# Designing a minibinder against the bacterial UPF0235 protein ENO80_14580

An exposed beta sheet poses an awkward chemical problem. Hydrophobic side chains lie among charged and polar ones, so a binder that covers the first kind must also replace the water it strips from the second. The site considered here, on the bacterial UPF0235 protein ENO80_14580, offered such a mixture across its strands and neighbouring loops.

Target sequence: MSQWYLKVRLTPRAGRNEVESWDGETLRVRVTAPPAEGQANKACRELLSKALDIPKSAIVLVQGAHSRDKVFRIEQGEPDIVGRFRRQ

Starting minibinder, 64 residues: DRRRRARVERFERLLEELRELLTEAEWSEFMRSFSVPNFSENIERDAREVKRQIEKARAKRAAQ

Here is the predicted structure of the unmutated complex.
């Protein structure tokens, strides 16, 4: 029953894997993986799983497979968990 | 329930259709304006907005 959507702006080929910031609408994520062959998408999903403490199977890429601007459906937890990444 | 799942499926199909109609620049612009908190709270309203954007994109292409 817990389903919500998360907008992500993904930067591939970054210097490190990190959840960079939350601006109230979009989570900015950086991964070292290249964009090719779904590698950056896979790395993004893995990083989100770790950062949000949610199983990878509950993190579904809905749209933006070939775009930096992505929509994920999250099938566990609550949307307010991303607030911890808001800039101070 | 079954009605909620149908609404989720419709919304996601509409997003896919919109993504296919837009250039990357247009998709980025749409994503900047489309509010995240309203996705799960009022999916029928969000679906109507996505459908409006689809119609707008199709009208633009037909005029070219």

All structures and binding outcomes below were computed predictions, with no experiments behind them.

In the starting model, binder helix 1 laid F11 against target Y5, L15 against target V71 and R19 against target Q63, while its E12 met target Y5, V62 and R73. From helix 2, E24, W27, S28 and M31 together reached target K7, Q63, S67 and D69 through V71. In the following loop, F34 and V36 met target K7, with V36 also resting on target Y5. Every mutation below was made in the binder.

## V8→M/A25→E

The predicted binding outcome for V8→M/A25→E, compared with the starting design, was about even. In helix 1, V8 had only grazed target Q3 and Y5. The longer methionine lay against both, reached target R73 and formed a backbone hydrogen bond with target Y5. Binder R4 also gained a hydrogen bond to the backbone of target Q3, while position 25 in helix 2 made no lasting contact. The added contacts brought no clear benefit, and the starting design was kept.

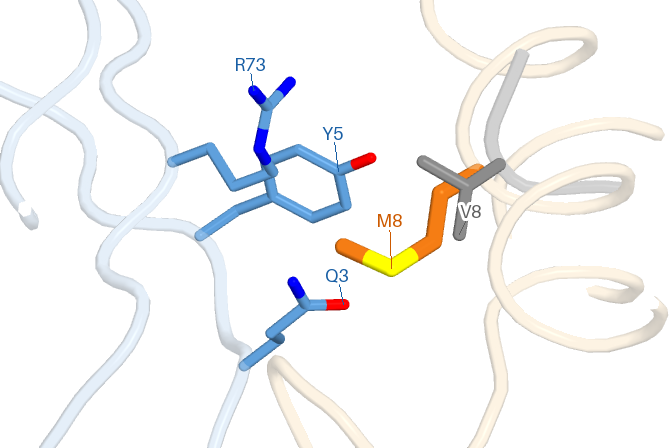
V8→M beside target Q3, Y5 and R73, with the old side chain in gray, the new one in orange and target residues in blue. In every panel, a dashed line is a polar contact in that particular model; some don't hold up in repeat predictions, and the text doesn't count them.

## E24→T/R32→Y

Modelling suggested that E24→T/R32→Y greatly loosened binding relative to the starting design. In helix 2, E24 had touched and hydrogen-bonded to target S67, despite the nearby negative charge of target D69, and R32 had brushed target K7. Threonine may have been too short to reach the serine, but the variant could not be placed reliably, and neither mutation was tested alone. Both were dropped.

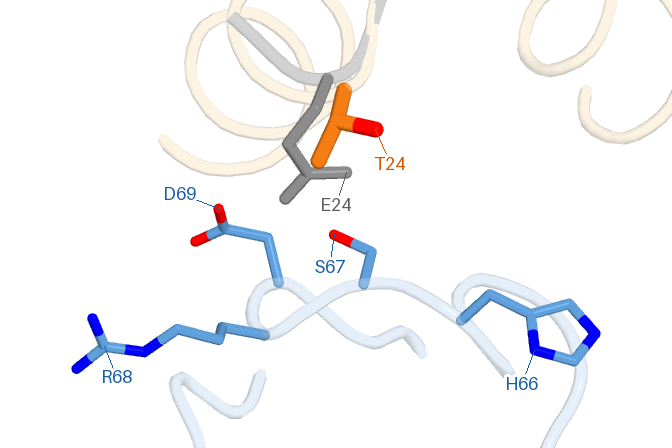
E24→T overlaid on the earlier pose, with target H66, S67, R68 and D69.

## V8→M/K51→E

The V8→M/K51→E variant was predicted to bind better than the starting design. M8 and R4 made the same new contacts as in the first variant, and binder F39 now rested on target M1. Position 51, in helix 3, had no steady contact with either charge. Since M8 had brought no net gain alongside A25→E, the accompanying mutation seemed to matter, for reasons the contacts left unclear. This variant became the best design so far.

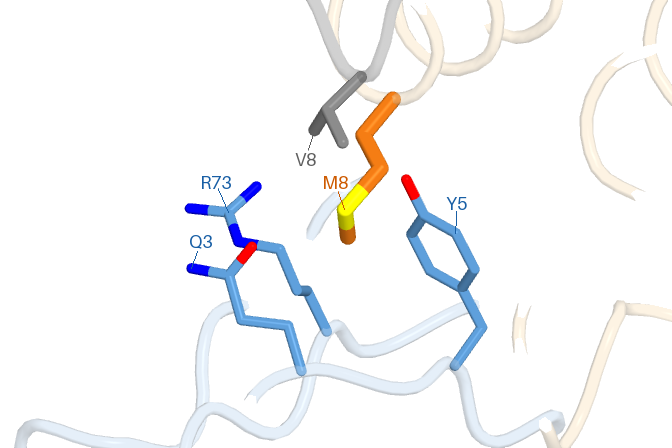
V8→M with target Q3, Y5 and R73.

## D1→S/P37→G

The model suggested that D1→S/P37→G enhanced recognition of the target over the best design so far. Binder residue 1 made no lasting contact in either form. In the loop after helix 2, P37 had leaned on target Y5, which glycine scarcely reached, and binder F39 lost its contact with target M1. Fewer contacts did not explain a gain, although glycine may have let the loop settle with less strain. Both mutations were carried forward, joining M8 and E51.

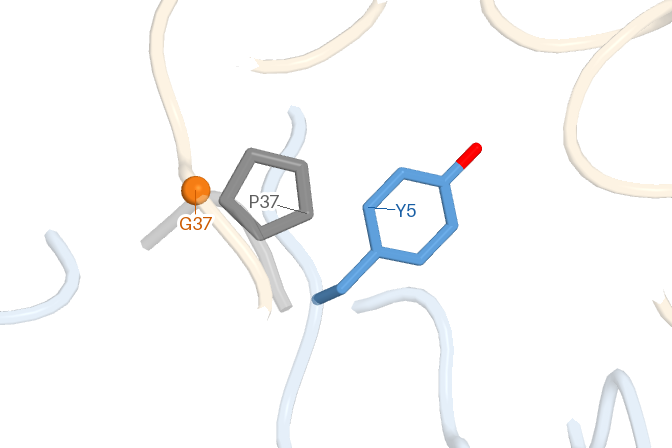
P37→G beside target Y5.

## A6→E/F34→L

With A6→E/F34→L, predicted affinity fell far below that of the best design so far. Position 6 in helix 1 engaged the target neither before nor after. Loop residue F34 had made a backbone hydrogen bond with target K7, whereas leucine lay against target Y5 and the binder sat differently. Leucine has the same backbone groups, so any effect on that bond was presumably indirect. The pair was discarded.

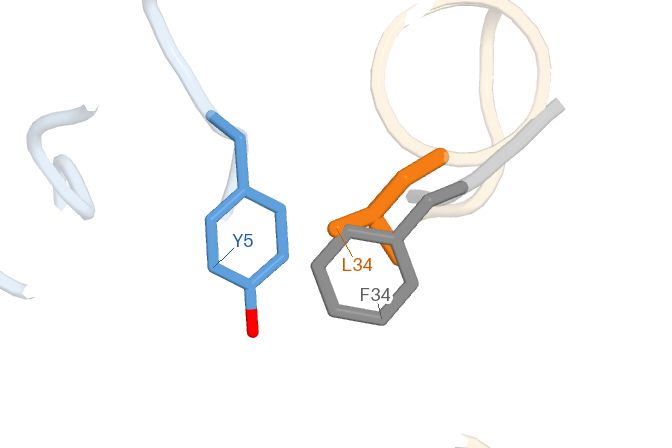
F34→L near target Y5, with the old binder overlaid on the new pose.

## F34→L/A47→I

For predicted binding, F34→L/A47→I was very harmful relative to the best design so far. Position 47 in helix 3 had no steady target contact. L34 again traded the bond with target K7 for contact with target Y5 in an altered pose. The same result with a different partner cast suspicion on F34→L, and neither mutation was kept.

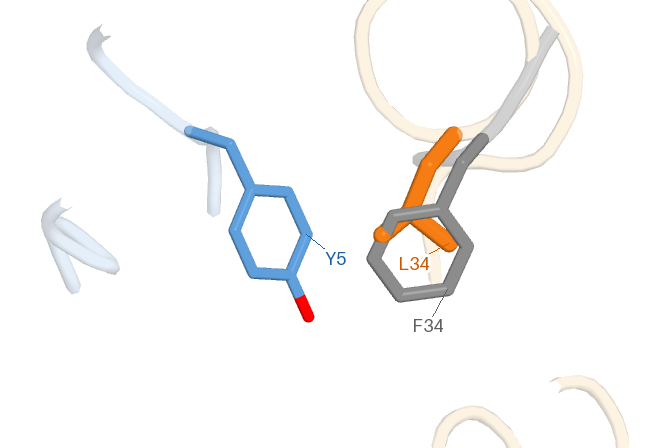
F34→L and target Y5, with the old binder superimposed on the new pose.

## E16→R/D46→T

Against the best design so far, the computed outcome for E16→R/D46→T was a wash. Position 16 in helix 1 only skimmed target Q63, whether negative or positive, and position 46 in helix 3 stayed out of the interface. Binder L15 gained a contact with target Q63 without evident benefit. Charge at this margin seemed to matter little, and the mutations were not retained.

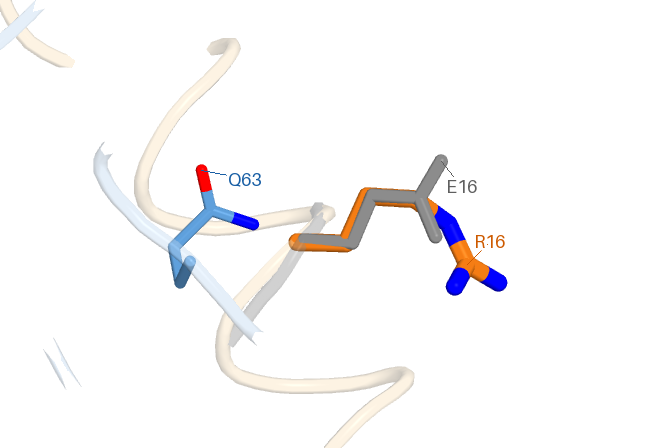
E16→R beside target Q63.

## E12→K/F34→L

The modelled complex suggested that E12→K/F34→L bound far more loosely than the best design so far. In helix 1, E12 had formed a hydrogen bond with target Y5 and a salt bridge with target R73, lying against both and against target V62. Lysine kept only the valine contact, and L34 again moved from target K7 to Y5 in a changed pose. A positive charge would suit the target arginine poorly, but F34→L could have accounted for the loss by itself. Both were rejected.

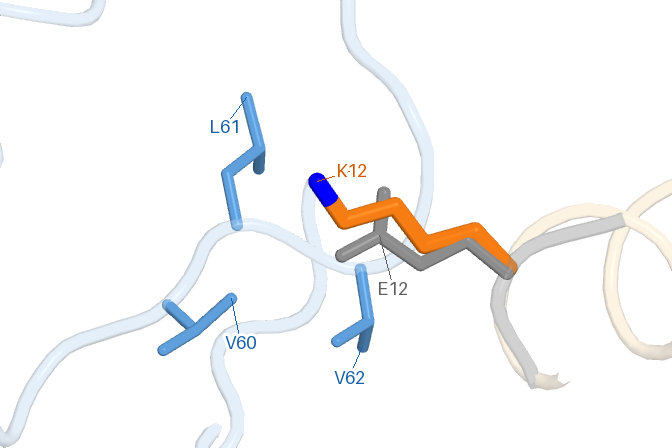
E12→K with target V60, L61 and V62, the old binder overlaid on the new pose.

## E16→P/S35→R

The E16→P/S35→R variant was expected to bind less well than the best design so far. Loop residue S35 had hydrogen-bonded to target E25, and arginine replaced this with packing and a salt bridge. P16 still only grazed target Q63, which binder L15 now touched. Proline may have disturbed helix 1, since it lacks a backbone amide hydrogen, or the salt bridge may not have repaid the cost of ordering a long side chain. The variant was set aside.

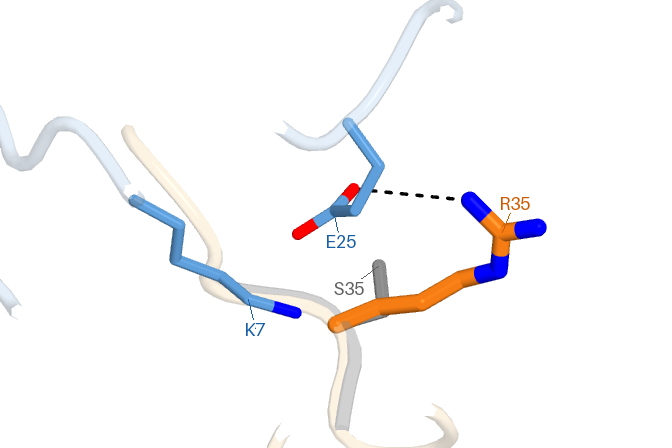
S35→R with target K7 and E25.

## L22→Q/F34→L

The model suggested that L22→Q/F34→L severely hindered recognition compared with the best design so far. Loop position 22 had no lasting target contact. This time L34 preserved the backbone bond with target K7, but binder M31 lost contact with target K70, and binder N38 lost a hydrogen bond to the backbone of target Y5. Breaking the bond with target K7 therefore could not explain every L34 result. More plausibly, the phenylalanine ring helped organize the surrounding helix and loop. Neither mutation went forward.

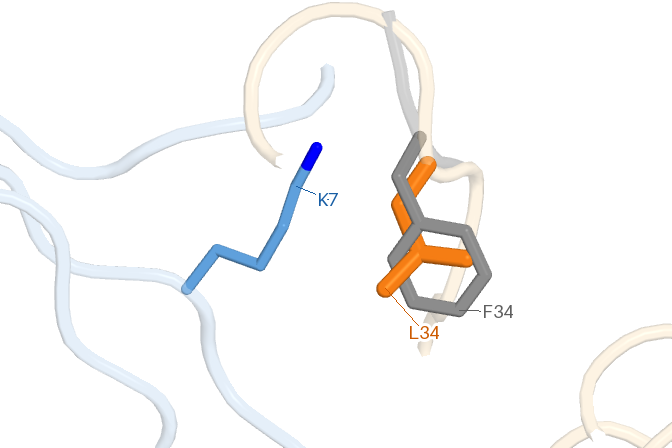
F34→L beside target K7.

## R4→L/N38→D

With R4→L/N38→D, predicted affinity decreased relative to the best design so far. In helix 1, leucine gave up the hydrogen bond from R4 to the backbone of target Q3. In the loop, N38 had touched target W4 and P79 and bonded to the backbone of target Y5, whereas aspartate kept only the proline contact. Both mutations removed side-chain donors suited to backbone carbonyls, so either could have contributed. Both were dropped.

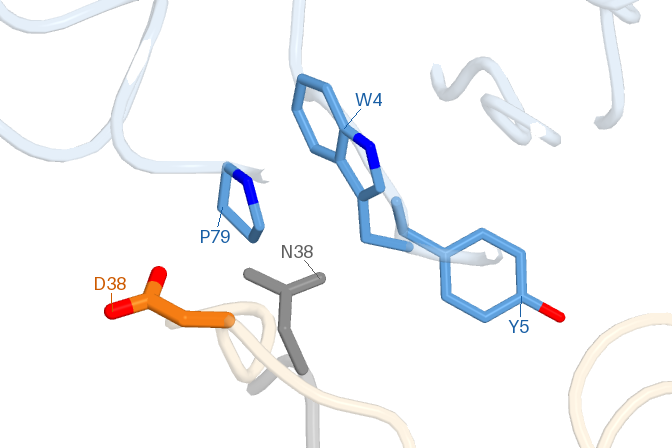
N38→D with target W4, Y5 and P79.

## E12→R/R19→Q

For modelled binding, E12→R/R19→Q was highly damaging, and the best design so far stood. No dependable pose emerged, so new contacts could not be read. Previously, R19 had rested on target Q63 and E12 had bridged target Y5 and R73. In that arrangement, an arginine at position 12 would have faced another arginine, plausibly turning attraction into repulsion.

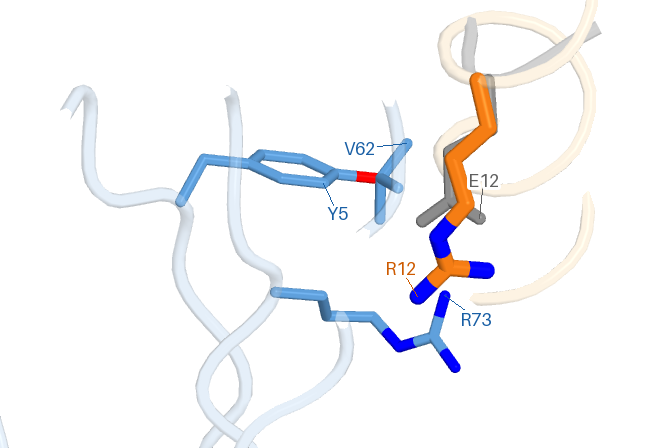
E12→R overlaid on the earlier pose, with target Y5, V62 and R73.

## M8→V/G37→P

The predicted outcome for M8→V/G37→P, against the best design so far, was a loss. Both mutations restored starting residues. Valine hardly reached target Q3, Y5 and R73, and lacked the backbone bond M8 had made. Proline regained contact with target Y5 and formed a bond between their backbones, but binder N38 lost its hold on target W4 and Y5. This supported keeping M8 and G37 together, without separating their contributions, and both stayed.

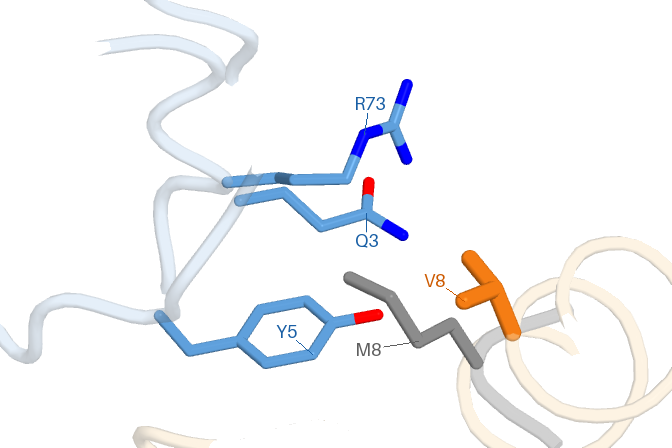
M8→V with target Q3, Y5 and R73.

## E16→S/R19→N

The modelled complex suggested that E16→S/R19→N left binding about level with the best design so far. In helix 1, S16 brushed target Q63 as glutamate had, and N19 lay against it as arginine had. That contact apparently did not require a long, positive side chain. With no gain, the pair was not adopted.

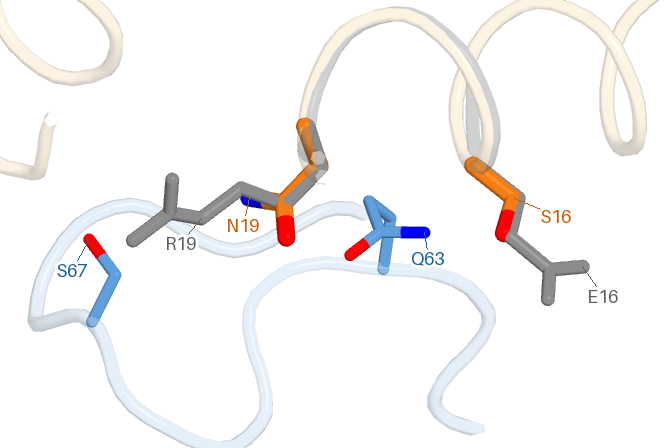
E16→S/R19→N with target Q63 and S67.

## E12→Q/E24→D

The E12→Q/E24→D variant was predicted to bind far less well than the best design so far, and its placement was uncertain. Both changes looked conservative. However, glutamine lacks the charge with which E12 had paired with target R73, and aspartate is one carbon shorter than the E24 that had reached target S67. Lost charge, lost reach or both may have been responsible. Both glutamates were retained.

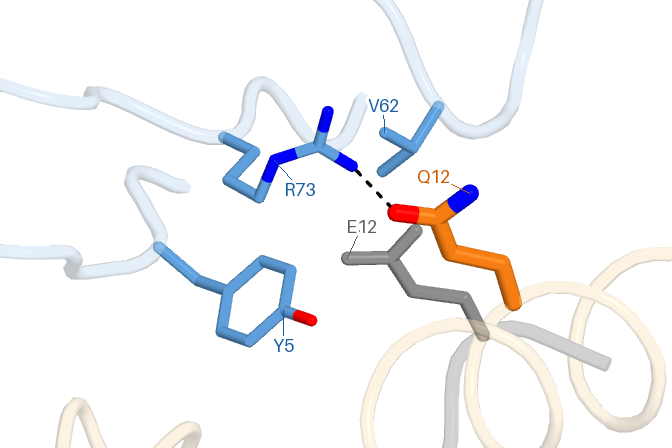
E12→Q with target Y5, V62 and R73.

## E12→M/R19→K

The model suggested that E12→M/R19→K sharply hindered recognition relative to the best design so far, leaving no trustworthy pose. Methionine could in principle cover target V62, but could not reproduce glutamate's polar bonds with target Y5 and R73. Lysine preserved the charge of R19, whose contact with target Q63 had already survived a change to asparagine. E12→M was thus the likelier cause, and the variant was discarded.

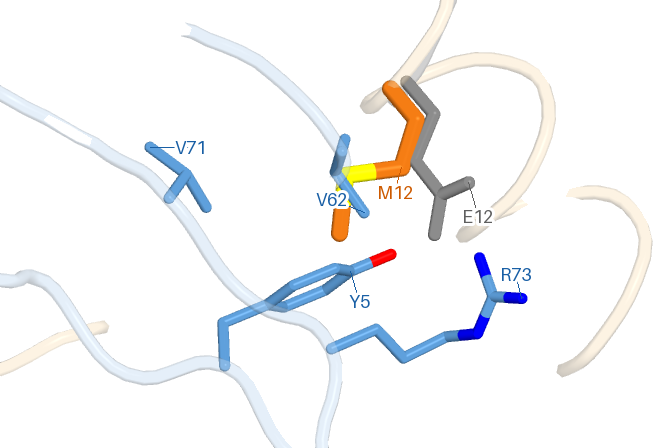
E12→M overlaid on the earlier pose, with target Y5, V62, V71 and R73.

## E16→P/E24→W

With E16→P/E24→W, computed affinity dropped steeply from the best design so far, and the binder found no reliable position. E16 had been marginal to the interface, but proline could have distorted its helix. Tryptophan put a bulky ring where E24 had bonded to target S67. The earlier P16 variant had suffered less, which hinted at an added cost from E24→W. Neither was kept.

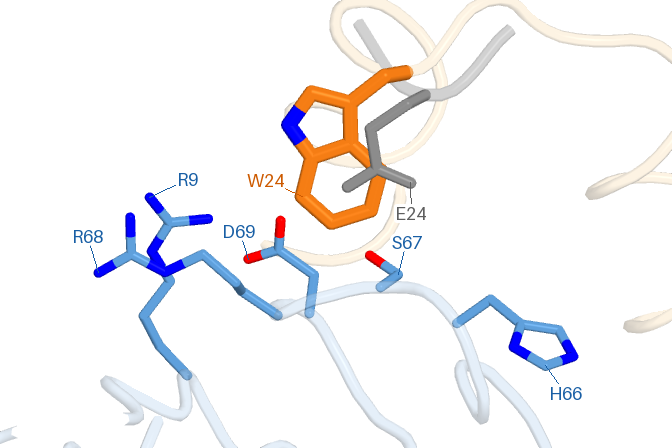
E24→W overlaid on the earlier pose, with target R9, H66, S67, R68 and D69.

## M31→E/F34→D

For predicted binding, M31→E/F34→D was very harmful compared with the best design so far, and no convincing complex resulted. From helix 2, M31 had stretched across target K7, D69, K70 and V71, and both it and F34 had made backbone bonds with target K7. Acids might seem attractive near lysines, but here they probably sacrificed hydrophobic packing and brought negative charge near target D69. The pair was rejected.

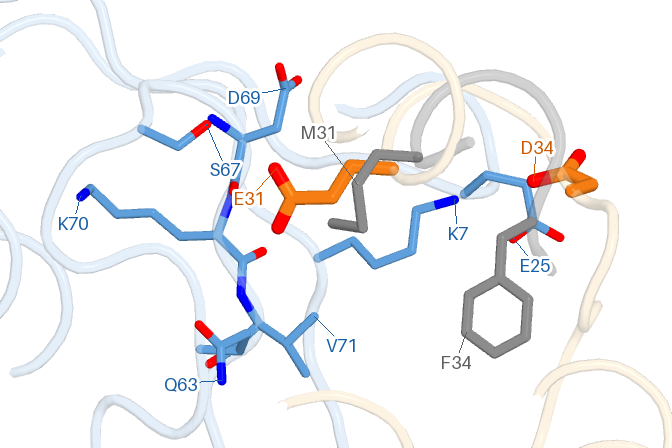
M31→E/F34→D overlaid on the earlier pose, with target K7, E25, Q63, S67, D69, K70 and V71.

## L15→A/F34→I

The computed outcome for L15→A/F34→I was a large loss against the best design so far, with no pose firm enough to interpret. In helix 1, L15 had covered target V71, which alanine would struggle to reach. In the loop bonded to target K7, isoleucine kept the hydrophobic character of F34 but not its flat ring. Either change could have mattered, and both were dropped.

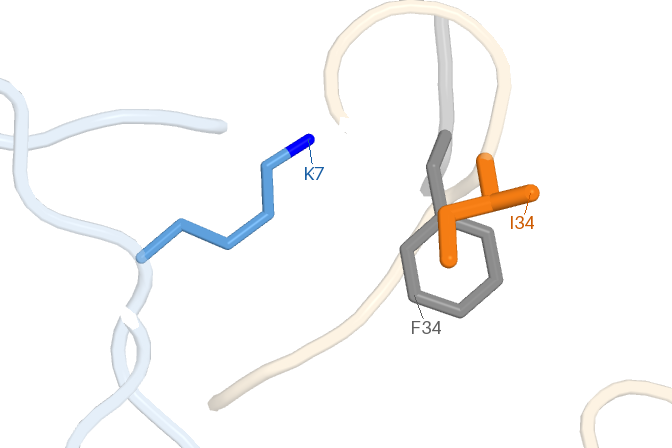
F34→I beside target K7.

## The best design and what the target favored

The best design overall carried D1→S/V8→M/P37→G/K51→E. It was predicted to bind far better than the start, with a confidently modelled interface.

Final sequence: SRRRRARMERFERLLEELRELLTEAEWSEFMRSFSVGNFSENIERDAREVERQIEKARAKRAAQ

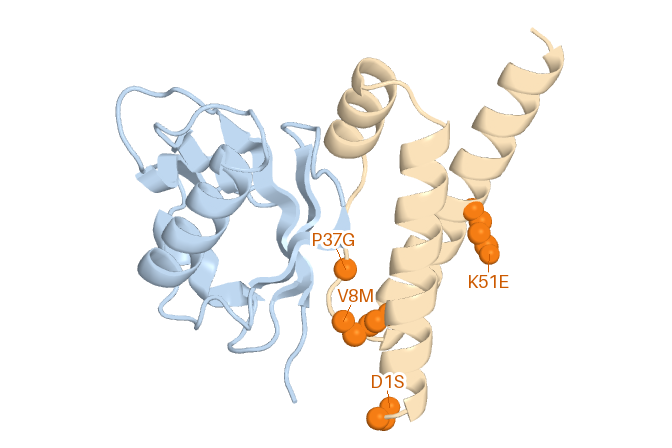
The whole final complex, with the target in pale blue, the binder in pale orange and side chains that differ from the start as orange spheres.

The predictions favored a binder that surrounded target Y5 and covered the neighbouring strands with hydrophobic side chains, supported by well-placed polar groups. Because mutations came in pairs, the preferences at single positions remained inferences. On helix 1, they pointed to a long hydrophobic residue such as methionine at position 8, glutamate at 12 to link target Y5 and R73, and leucine at 15 over target V71. On helix 2, they pointed to glutamate at 24 for target S67 and methionine at 31 between target K7 and V71. Binder F11, W27, S28 and V36 also formed part of the interface but were never varied.

In the binder loop, the favored combination was phenylalanine at 34, serine at 35 and flexible glycine at 37, while hydrogen-bond donors at 38 and at helix position 4 engaged the target backbone. Binder positions 16 and 19 accepted some other polar residues. The predictions argued against proline within helix 1, removing the negative charge at 12, altering the glutamate at 24, shrinking or charging the hydrophobic contacts and, most consistently, giving up the aromatic ring at 34.